Client: A phenylalanine sits among the hydrophobic strand residues of this site. What surrounds it?

Consultant: Leucines, valines and a methionine, with a lysine and glutamates nearby. The target is a DUF2190 family protein from a Desulfurellales bacterium. All structures and binding effects here are computed predictions, not measurements.

Client: The target sequence is: MARQKKLMNSGVSALQAVATVGEVQSLALAGSTAADATKITGELVLIASGSGGVALPPSDKGDMYFIKNESGSTATLYPSSTAGTVTINATTSLSMATAKSVVVFFSSATACHTIPTVAS

The starting helical minibinder, our first lead, is: SNERTLRRLLPDIADFFRHAKRMIAILEKSESKKAREKLEMYRAMGERMIQMLESQRENGNLSDFGEDFLEALRKRDMKALIELIEEVMNN

The predicted pose of the binder on its target:
Amino acid sequence: MARQKKLMNSGVSALQAVATVGEVQSLALAGSTAADATKITGELVLIASGSGGVALPPSDKGDMYFIKNESGSTATLYPSSTAGTVTINATTSLSMATAKSVVVFFSSATACHTIPTVAS
Amino acid sequence: SNERTLRRLLPDIADFFRHAKRMIAILEKSESKKAREKLEMYRAMGERMIQMLESQRENGNLSDFGEDFLEALRKRDMKALIELIEEVMNN
């Protein structure tokens, strides 16, 4: 009884609760550099199509992003091109095979790290 | 739509919590400095999610599901978190 009531009340609200960690975005890959890649503007990101890359926005300590690549192409994930030098896993970009997803977490404004969600 | 897009992400979000649960259990058994740093990263991520949900509650925007999710995060109850997400996935 309590479980069924929660499901009835939480159908839409459950999706909104997950989305409260950020805006949902669907986008397409583009470009070949951080500067010309499609800009990420949300925190819950689906890469739905295209080829090339996506670029993280300027970010701060504690910022998180969920990114899934469903484009059919390998995606390049770049740090922001406008936030100065930013590393991802101590390097300049991340290569993401199609059907893979990562969580990105910023330990500072200049460094982020990824946790794969599917690879294990 | 945003709901359709979010539903495509839900399995991966559940997988993140499954992976985190497994990794935390492994890392807690290690005494290495790298393991401690990674555990701190998981803790900080949890605190970020808690802060965002508490902000929604302060704004009057937290549903019963959101309250359950927040409680599970505070208790570090990964099983409960996964179950909550899976209920939405299975509708």

Round one mutates the binder's Arg8→Lys. The arginine, in helix 1, lies against target Leu46 and forms a salt bridge with Glu70. Keep it or drop it?

Consultant: Either way; predicted binding doesn't shift, so the lead stays. Lysine retains Leu46 and trades the salt bridge for a hydrogen bond to target Lys68's backbone, perhaps an even exchange.

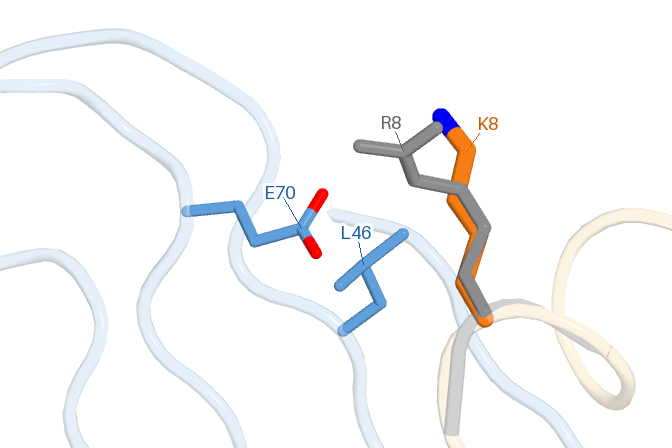
Arg8→Lys beside target Leu46 and Glu70, with the old side chain gray, the new one orange and target residues blue. In every panel, a dashed line is a polar contact in that particular model; a bond that most other predictions lack is treated as absent in the text.

Client: Next come Arg7→His, Arg8→His and Phe65→Ile. Arg7 touches target Leu15, Arg8 bridges to Glu70, and loop residue Phe65 rests on Ala14 and Ala17. Do they weaken the interaction?

Consultant: Yes, the predicted interaction weakens. The binder shifts: His7 loses steady contact, His8 hydrogen-bonds to Glu70, and Ile65 only grazes target Val18. Lost charge or packing could be responsible.

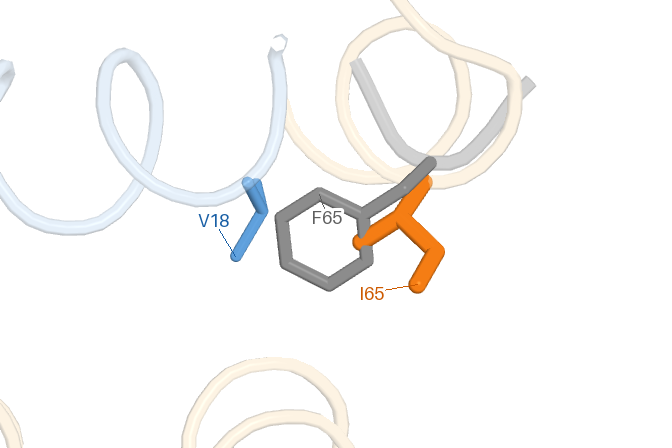
Phe65→Ile near target Val18, with the old binder overlaid on the new pose.

Client: Val88, in helix 4, contacts target Ala14 and Leu15. Does Val88→Ile leave binding better or worse?

Consultant: Neither; modelled binding is about equal. Isoleucine touches only Ala14, so its extra carbon apparently adds nothing useful.

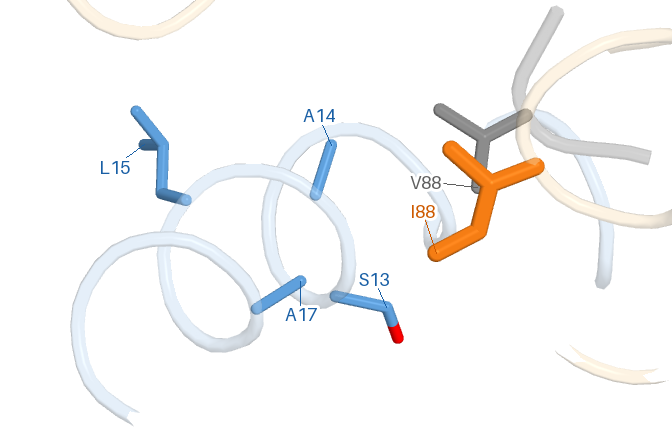
Val88→Ile beside target Ser13, Ala14, Leu15 and Ala17.

Client: Thr5, in helix 1, sits against target Val24 and Leu46. Is Thr5→Ile expected to increase affinity?

Consultant: Yes, an increase is expected, and this becomes the current lead. Isoleucine keeps both contacts and reaches target Ser26. Replacing a hydroxyl with a larger, still branched hydrocarbon probably suits those greasy neighbors.

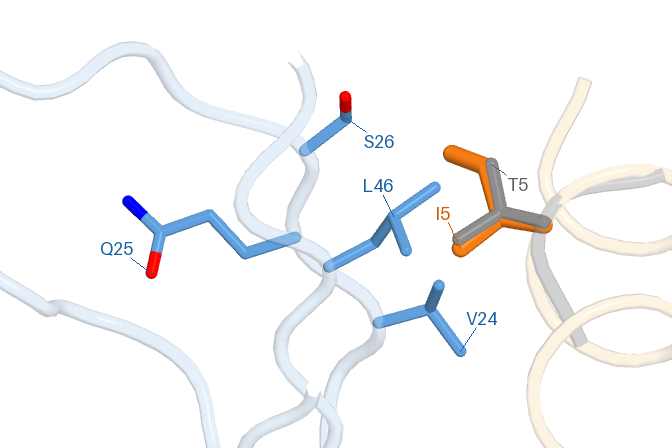
Thr5→Ile beside target Val24, Gln25, Ser26 and Leu46.

Client: Lys34, in helix 2, has no lasting target contact. Pick the word for Lys34→Glu's binding: stronger or weaker?

Consultant: Neither; it is predicted to be about equal. Glutamate also stays clear of the target, which likely explains why reversing the charge is tolerated.

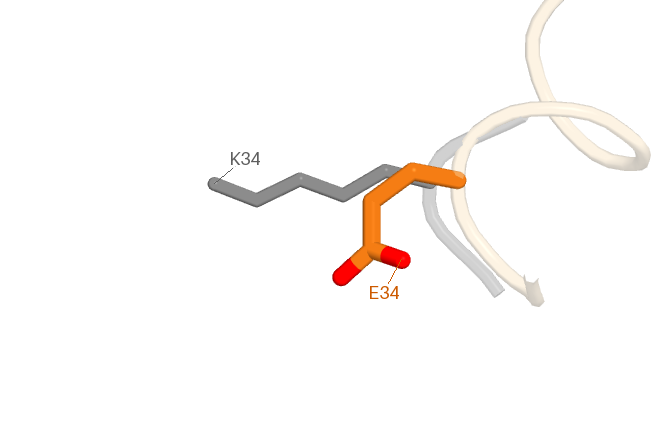
Lys34→Glu, with no target residue close enough to draw.

Client: Loop residue Ser30 is also off the interface. Rate Ser30→Lys: helps, hurts or neutral?

Consultant: Neutral, as modelled. The longer, charged side chain finds no partner either. Neither of these two mutations is carried forward.

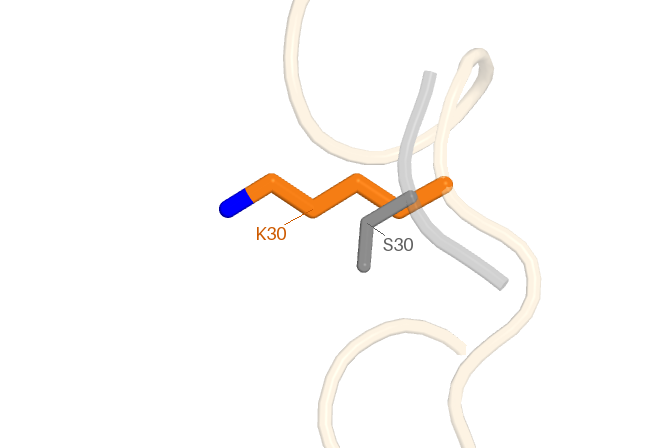
Ser30→Lys, with no target residue nearby to show.

Client: Now Leu9→Phe, Arg48→Glu and Asp64→Glu. Leu9 nestles among target Leu44, Val45, Leu46, Phe66 and Lys68. Arg48, in helix 2, touches Gly62 and Met64 and pairs with Asp63. The binder's Asp64 has no steady partner. Keep or drop?

Consultant: Drop them; predicted binding suffers badly. Phe9 retains the same neighbors and Glu64 stays free, but Glu48 loses the salt bridge and puts an acid near target Asp63. Repulsion or crowding by the ring is plausible; this round can't separate them.

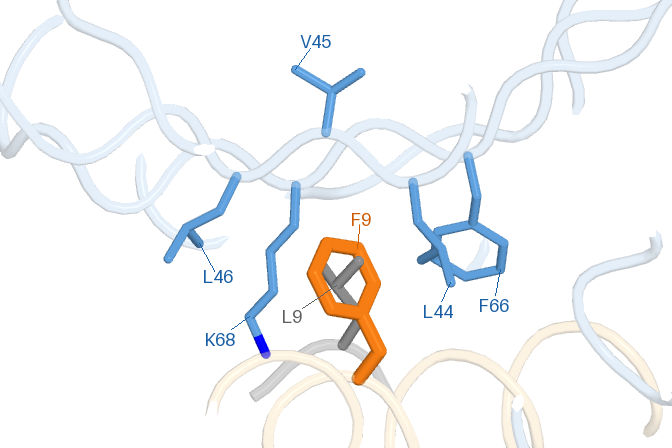
Leu9→Phe among target Leu44, Val45, Leu46, Phe66 and Lys68.

Client: Then Asp12→His, Ile13→Phe and Glu87→Gln. Asp12 touches target Phe66 and Ser101 and pairs with Lys68, Ile13 leans on Phe66, and Glu87 pairs with Arg3. Does this weaken the interaction?

Consultant: Yes, sharply, in the prediction. Both salt bridges disappear, and His12 holds only Ser101, by a hydrogen bond. Phe13 adds target Val18 and Leu44, but binder Leu9 loses Leu46 and Phe66. The added packing seemingly cannot offset those losses.

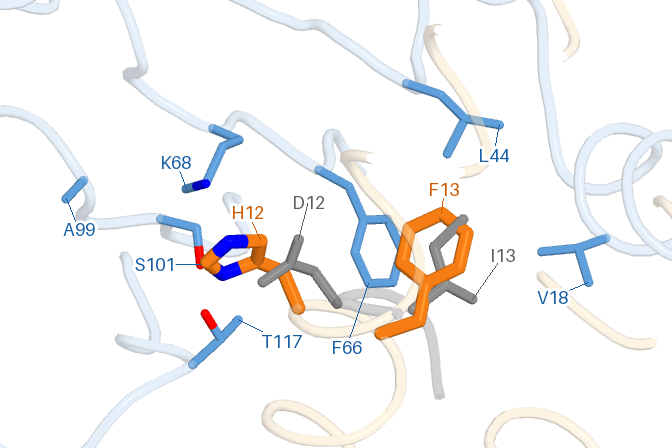
Asp12→His and Ile13→Phe near target Val18, Leu44, Phe66, Lys68 and Ser101.

Client: What about Arg7→Asn, Arg8→Tyr and Arg48→Leu? Those arginines meet target Leu15, Glu70 and the Gly62 to Met64 stretch, respectively. Better or worse than the current lead?

Consultant: Much worse, by prediction. No reliable binding arrangement emerges, so new contacts can't be described. Removing three positive charges, two of them in salt bridges, may be the cause.

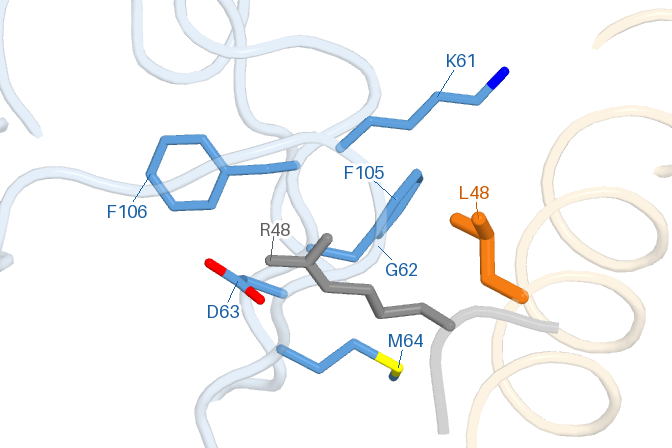
Arg48→Leu near target Gly62, Asp63, Met64 and Phe105.

Client: Consider Asn2→Asp, Arg7→Gln and Phe16→Leu, all in helix 1. The originals touch target Val24, Leu15, and Val103 with Ile115, respectively. Is affinity expected to increase?

Consultant: No; a large decrease is expected. All three keep their partners, and Leu16 adds target Phe66, so their contacts don't explain it. The more negative charge or the lost aromatic ring might.

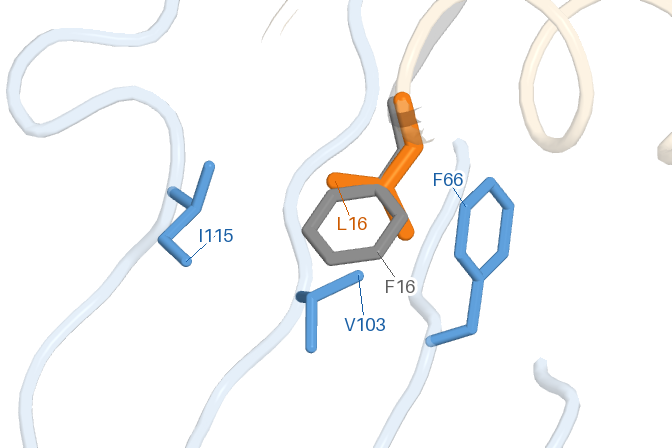
Phe16→Leu beside target Phe66, Val103 and Ile115.

Client: Take Arg7→Glu alone, where arginine lies against target Leu15. Stronger or weaker?

Consultant: Predicted to be weaker. Glutamate still touches Leu15, so no lost contact accounts for it. Every replacement of Arg7 so far removes its positive charge and appears in a poorer design, suggesting charge matters, though only this round isolates the position.

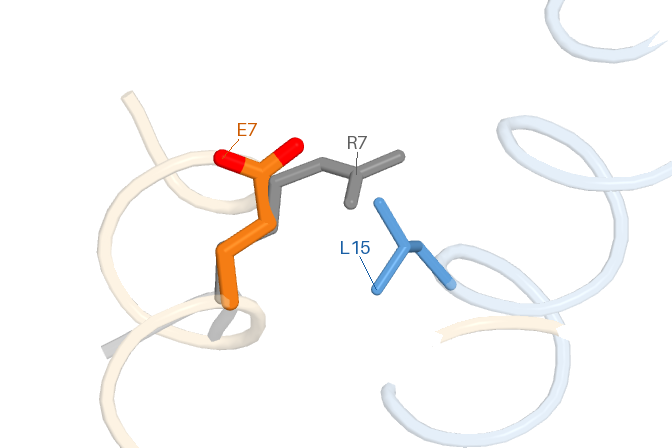
Arg7→Glu beside target Leu15.

Client: Next are Arg36→Lys and Arg57→Tyr in helix 2, with Leu81→Ile in helix 4. None of the originals steadily touches the target. Helps, hurts or neutral?

Consultant: It helps greatly in the prediction, and all three join the current lead. The new residues make no steady contact either, but the binder repositions. Its Met49 gains target Leu44, Phe16 gains Thr117, and Leu6 exchanges Leu15, Val18 and Ala19 for Val24. The mutations may alter how the helices settle against the strands, but none can take individual credit.

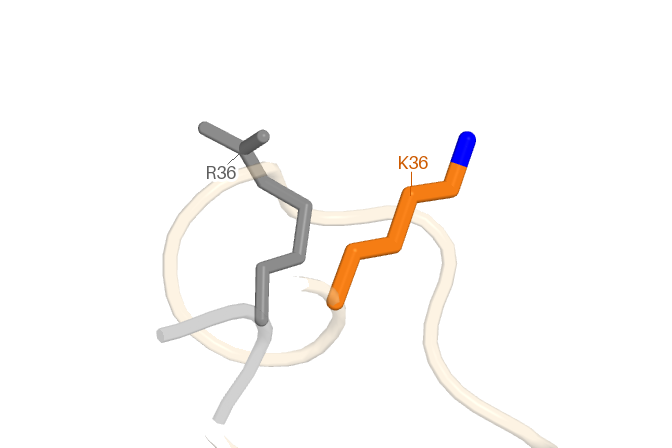
Arg36→Lys, with no target residue within drawing range.

Client: Ala44, in the binder's helix 2, touches target Phe105. Would you keep Ala44→Glu?

Consultant: Either way; computed binding holds level, and alanine stays. Glutamate also rests on Phe105, presumably leaving its charged tip in solvent.

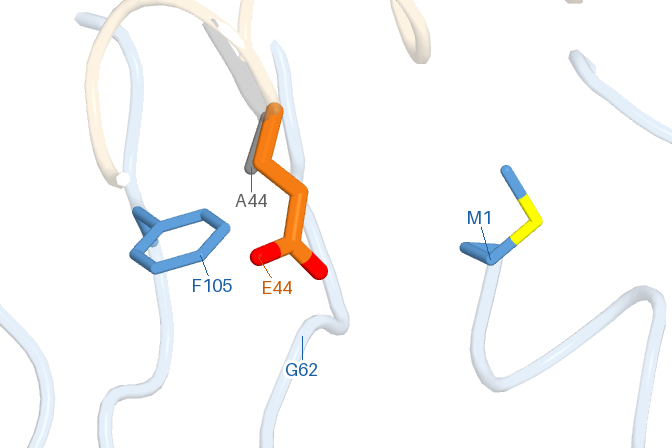
Ala44→Glu near target Met1, Gly62 and Phe105.

Client: Now Leu6→Phe, Tyr42→Asn and Met52→Arg. Leu6 touches target Val24, Tyr42 covers Ile115, and Met52 lies among Gly22, Glu43, Leu44 and Met64. Do they weaken the interaction?

Consultant: Yes, the modelled interaction is far weaker. Phe6 moves to target Leu44 and Asn42 loses contact. Arg52 forms salt bridges with Glu23 and Glu43 but leaves Leu44 and Met64, while binder Gln56 loses its hydrogen bond to Gly22's backbone. Exposed charge pairs may be poor compensation for hydrophobic packing.

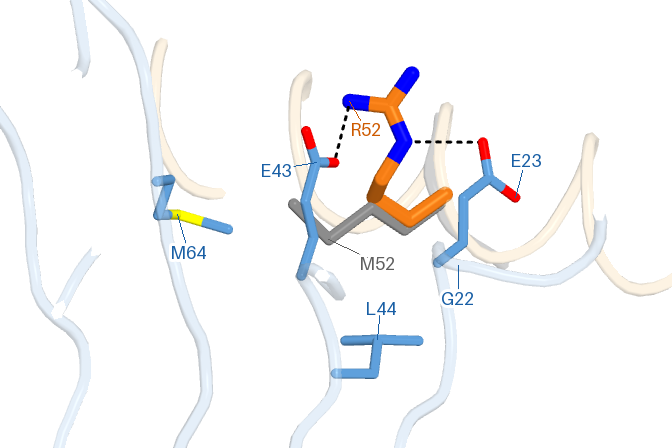
Met52→Arg near target Gly22, Glu23, Glu43, Leu44 and Met64.

Client: Try Ile5→Leu, Leu9→Trp and Glu58→Gln. Ile5 touches target Val24, Ser26 and Leu46; Leu9 touches Leu44, Leu46, Phe66 and Lys68; Glu58 has no steady partner. Better or worse?

Consultant: Far worse, as predicted. Leu5 retains only Val24, Trp9 gains target Val45 and Ile67 but loses Leu46, and Gln58 stays free. With both positions off Leu46, the bulky ring may be displacing helix 1.

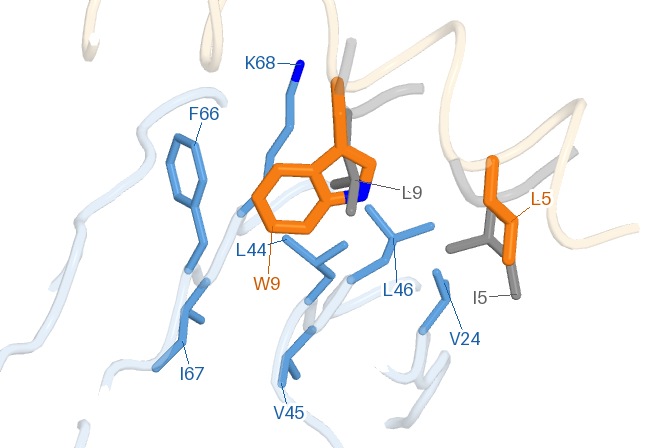
Leu9→Trp and Ile5→Leu near target Val24, Leu44, Leu46, Phe66 and Lys68.

Client: And Ile5→Val, Leu9→His and Met49→Phe? Ile5 and Leu9 start with those same partners, while Met49 touches target Leu44, Met64 and Phe66. Is affinity expected to increase?

Consultant: No; a steep decrease is expected. Val5 loses Ser26, and Phe49 swaps Leu44 for target Val103. His9 keeps its neighbors and hydrogen-bonds to target Val45's backbone, but brings polarity into a greasy spot. Every ring tried at position 9 accompanies a large predicted loss, though never as the sole mutation.

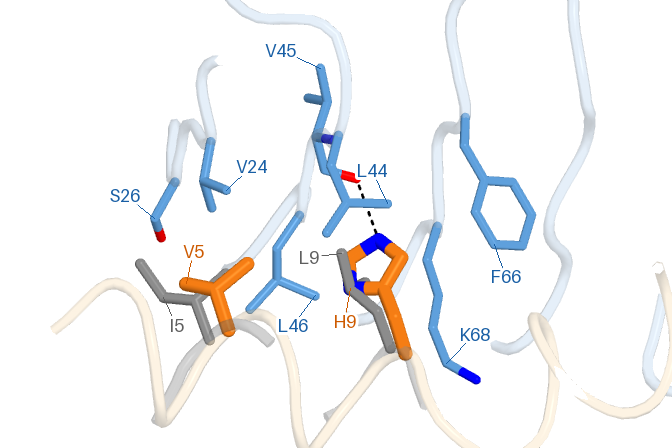
Leu9→His and Ile5→Val near target Val24, Ser26, Val45, Leu46 and Phe66.

Client: Which design comes out best overall?

Consultant: The one carrying Thr5→Ile, Arg36→Lys, Arg57→Tyr and Leu81→Ile. It is predicted to bind far better than the start, with a confidently modelled interface.

Its sequence is: SNERILRRLLPDIADFFRHAKRMIAILEKSESKKAKEKLEMYRAMGERMIQMLESQYENGNLSDFGEDFLEALRKRDMKAIIELIEEVMNN

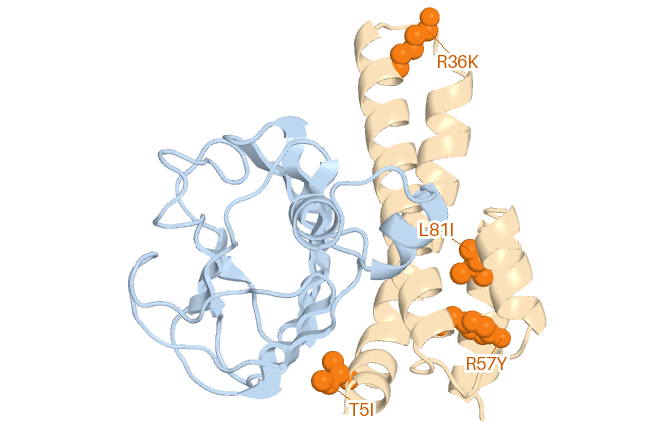
The final complex, with the target pale blue, the binder pale orange and side chains differing from the start as orange spheres.

Client: So what does this target want from a binder?

Consultant: The predictions favor two helices laying hydrophobic side chains across its strands. On helix 1, that means isoleucine at 5 against target Val24 and Leu46, leucine at 9 and isoleucine at 13 by Phe66, and phenylalanine at 16 on Val103. On helix 2, flexible methionines at 45, 49 and 52 cover target Met64 and its neighbors, with Tyr42 on Ile115.

Around that patch, they favor binder Asp12 paired with target Lys68, arginine or lysine at 8, and arginine at 7 and probably 48. Positions off the interface can matter too, apparently by changing the pose. The predictions argue against an acid at 7 and, less certainly because those mutations come in groups, against rings at 9, an acid at 48, and polar replacements at 42 or 52.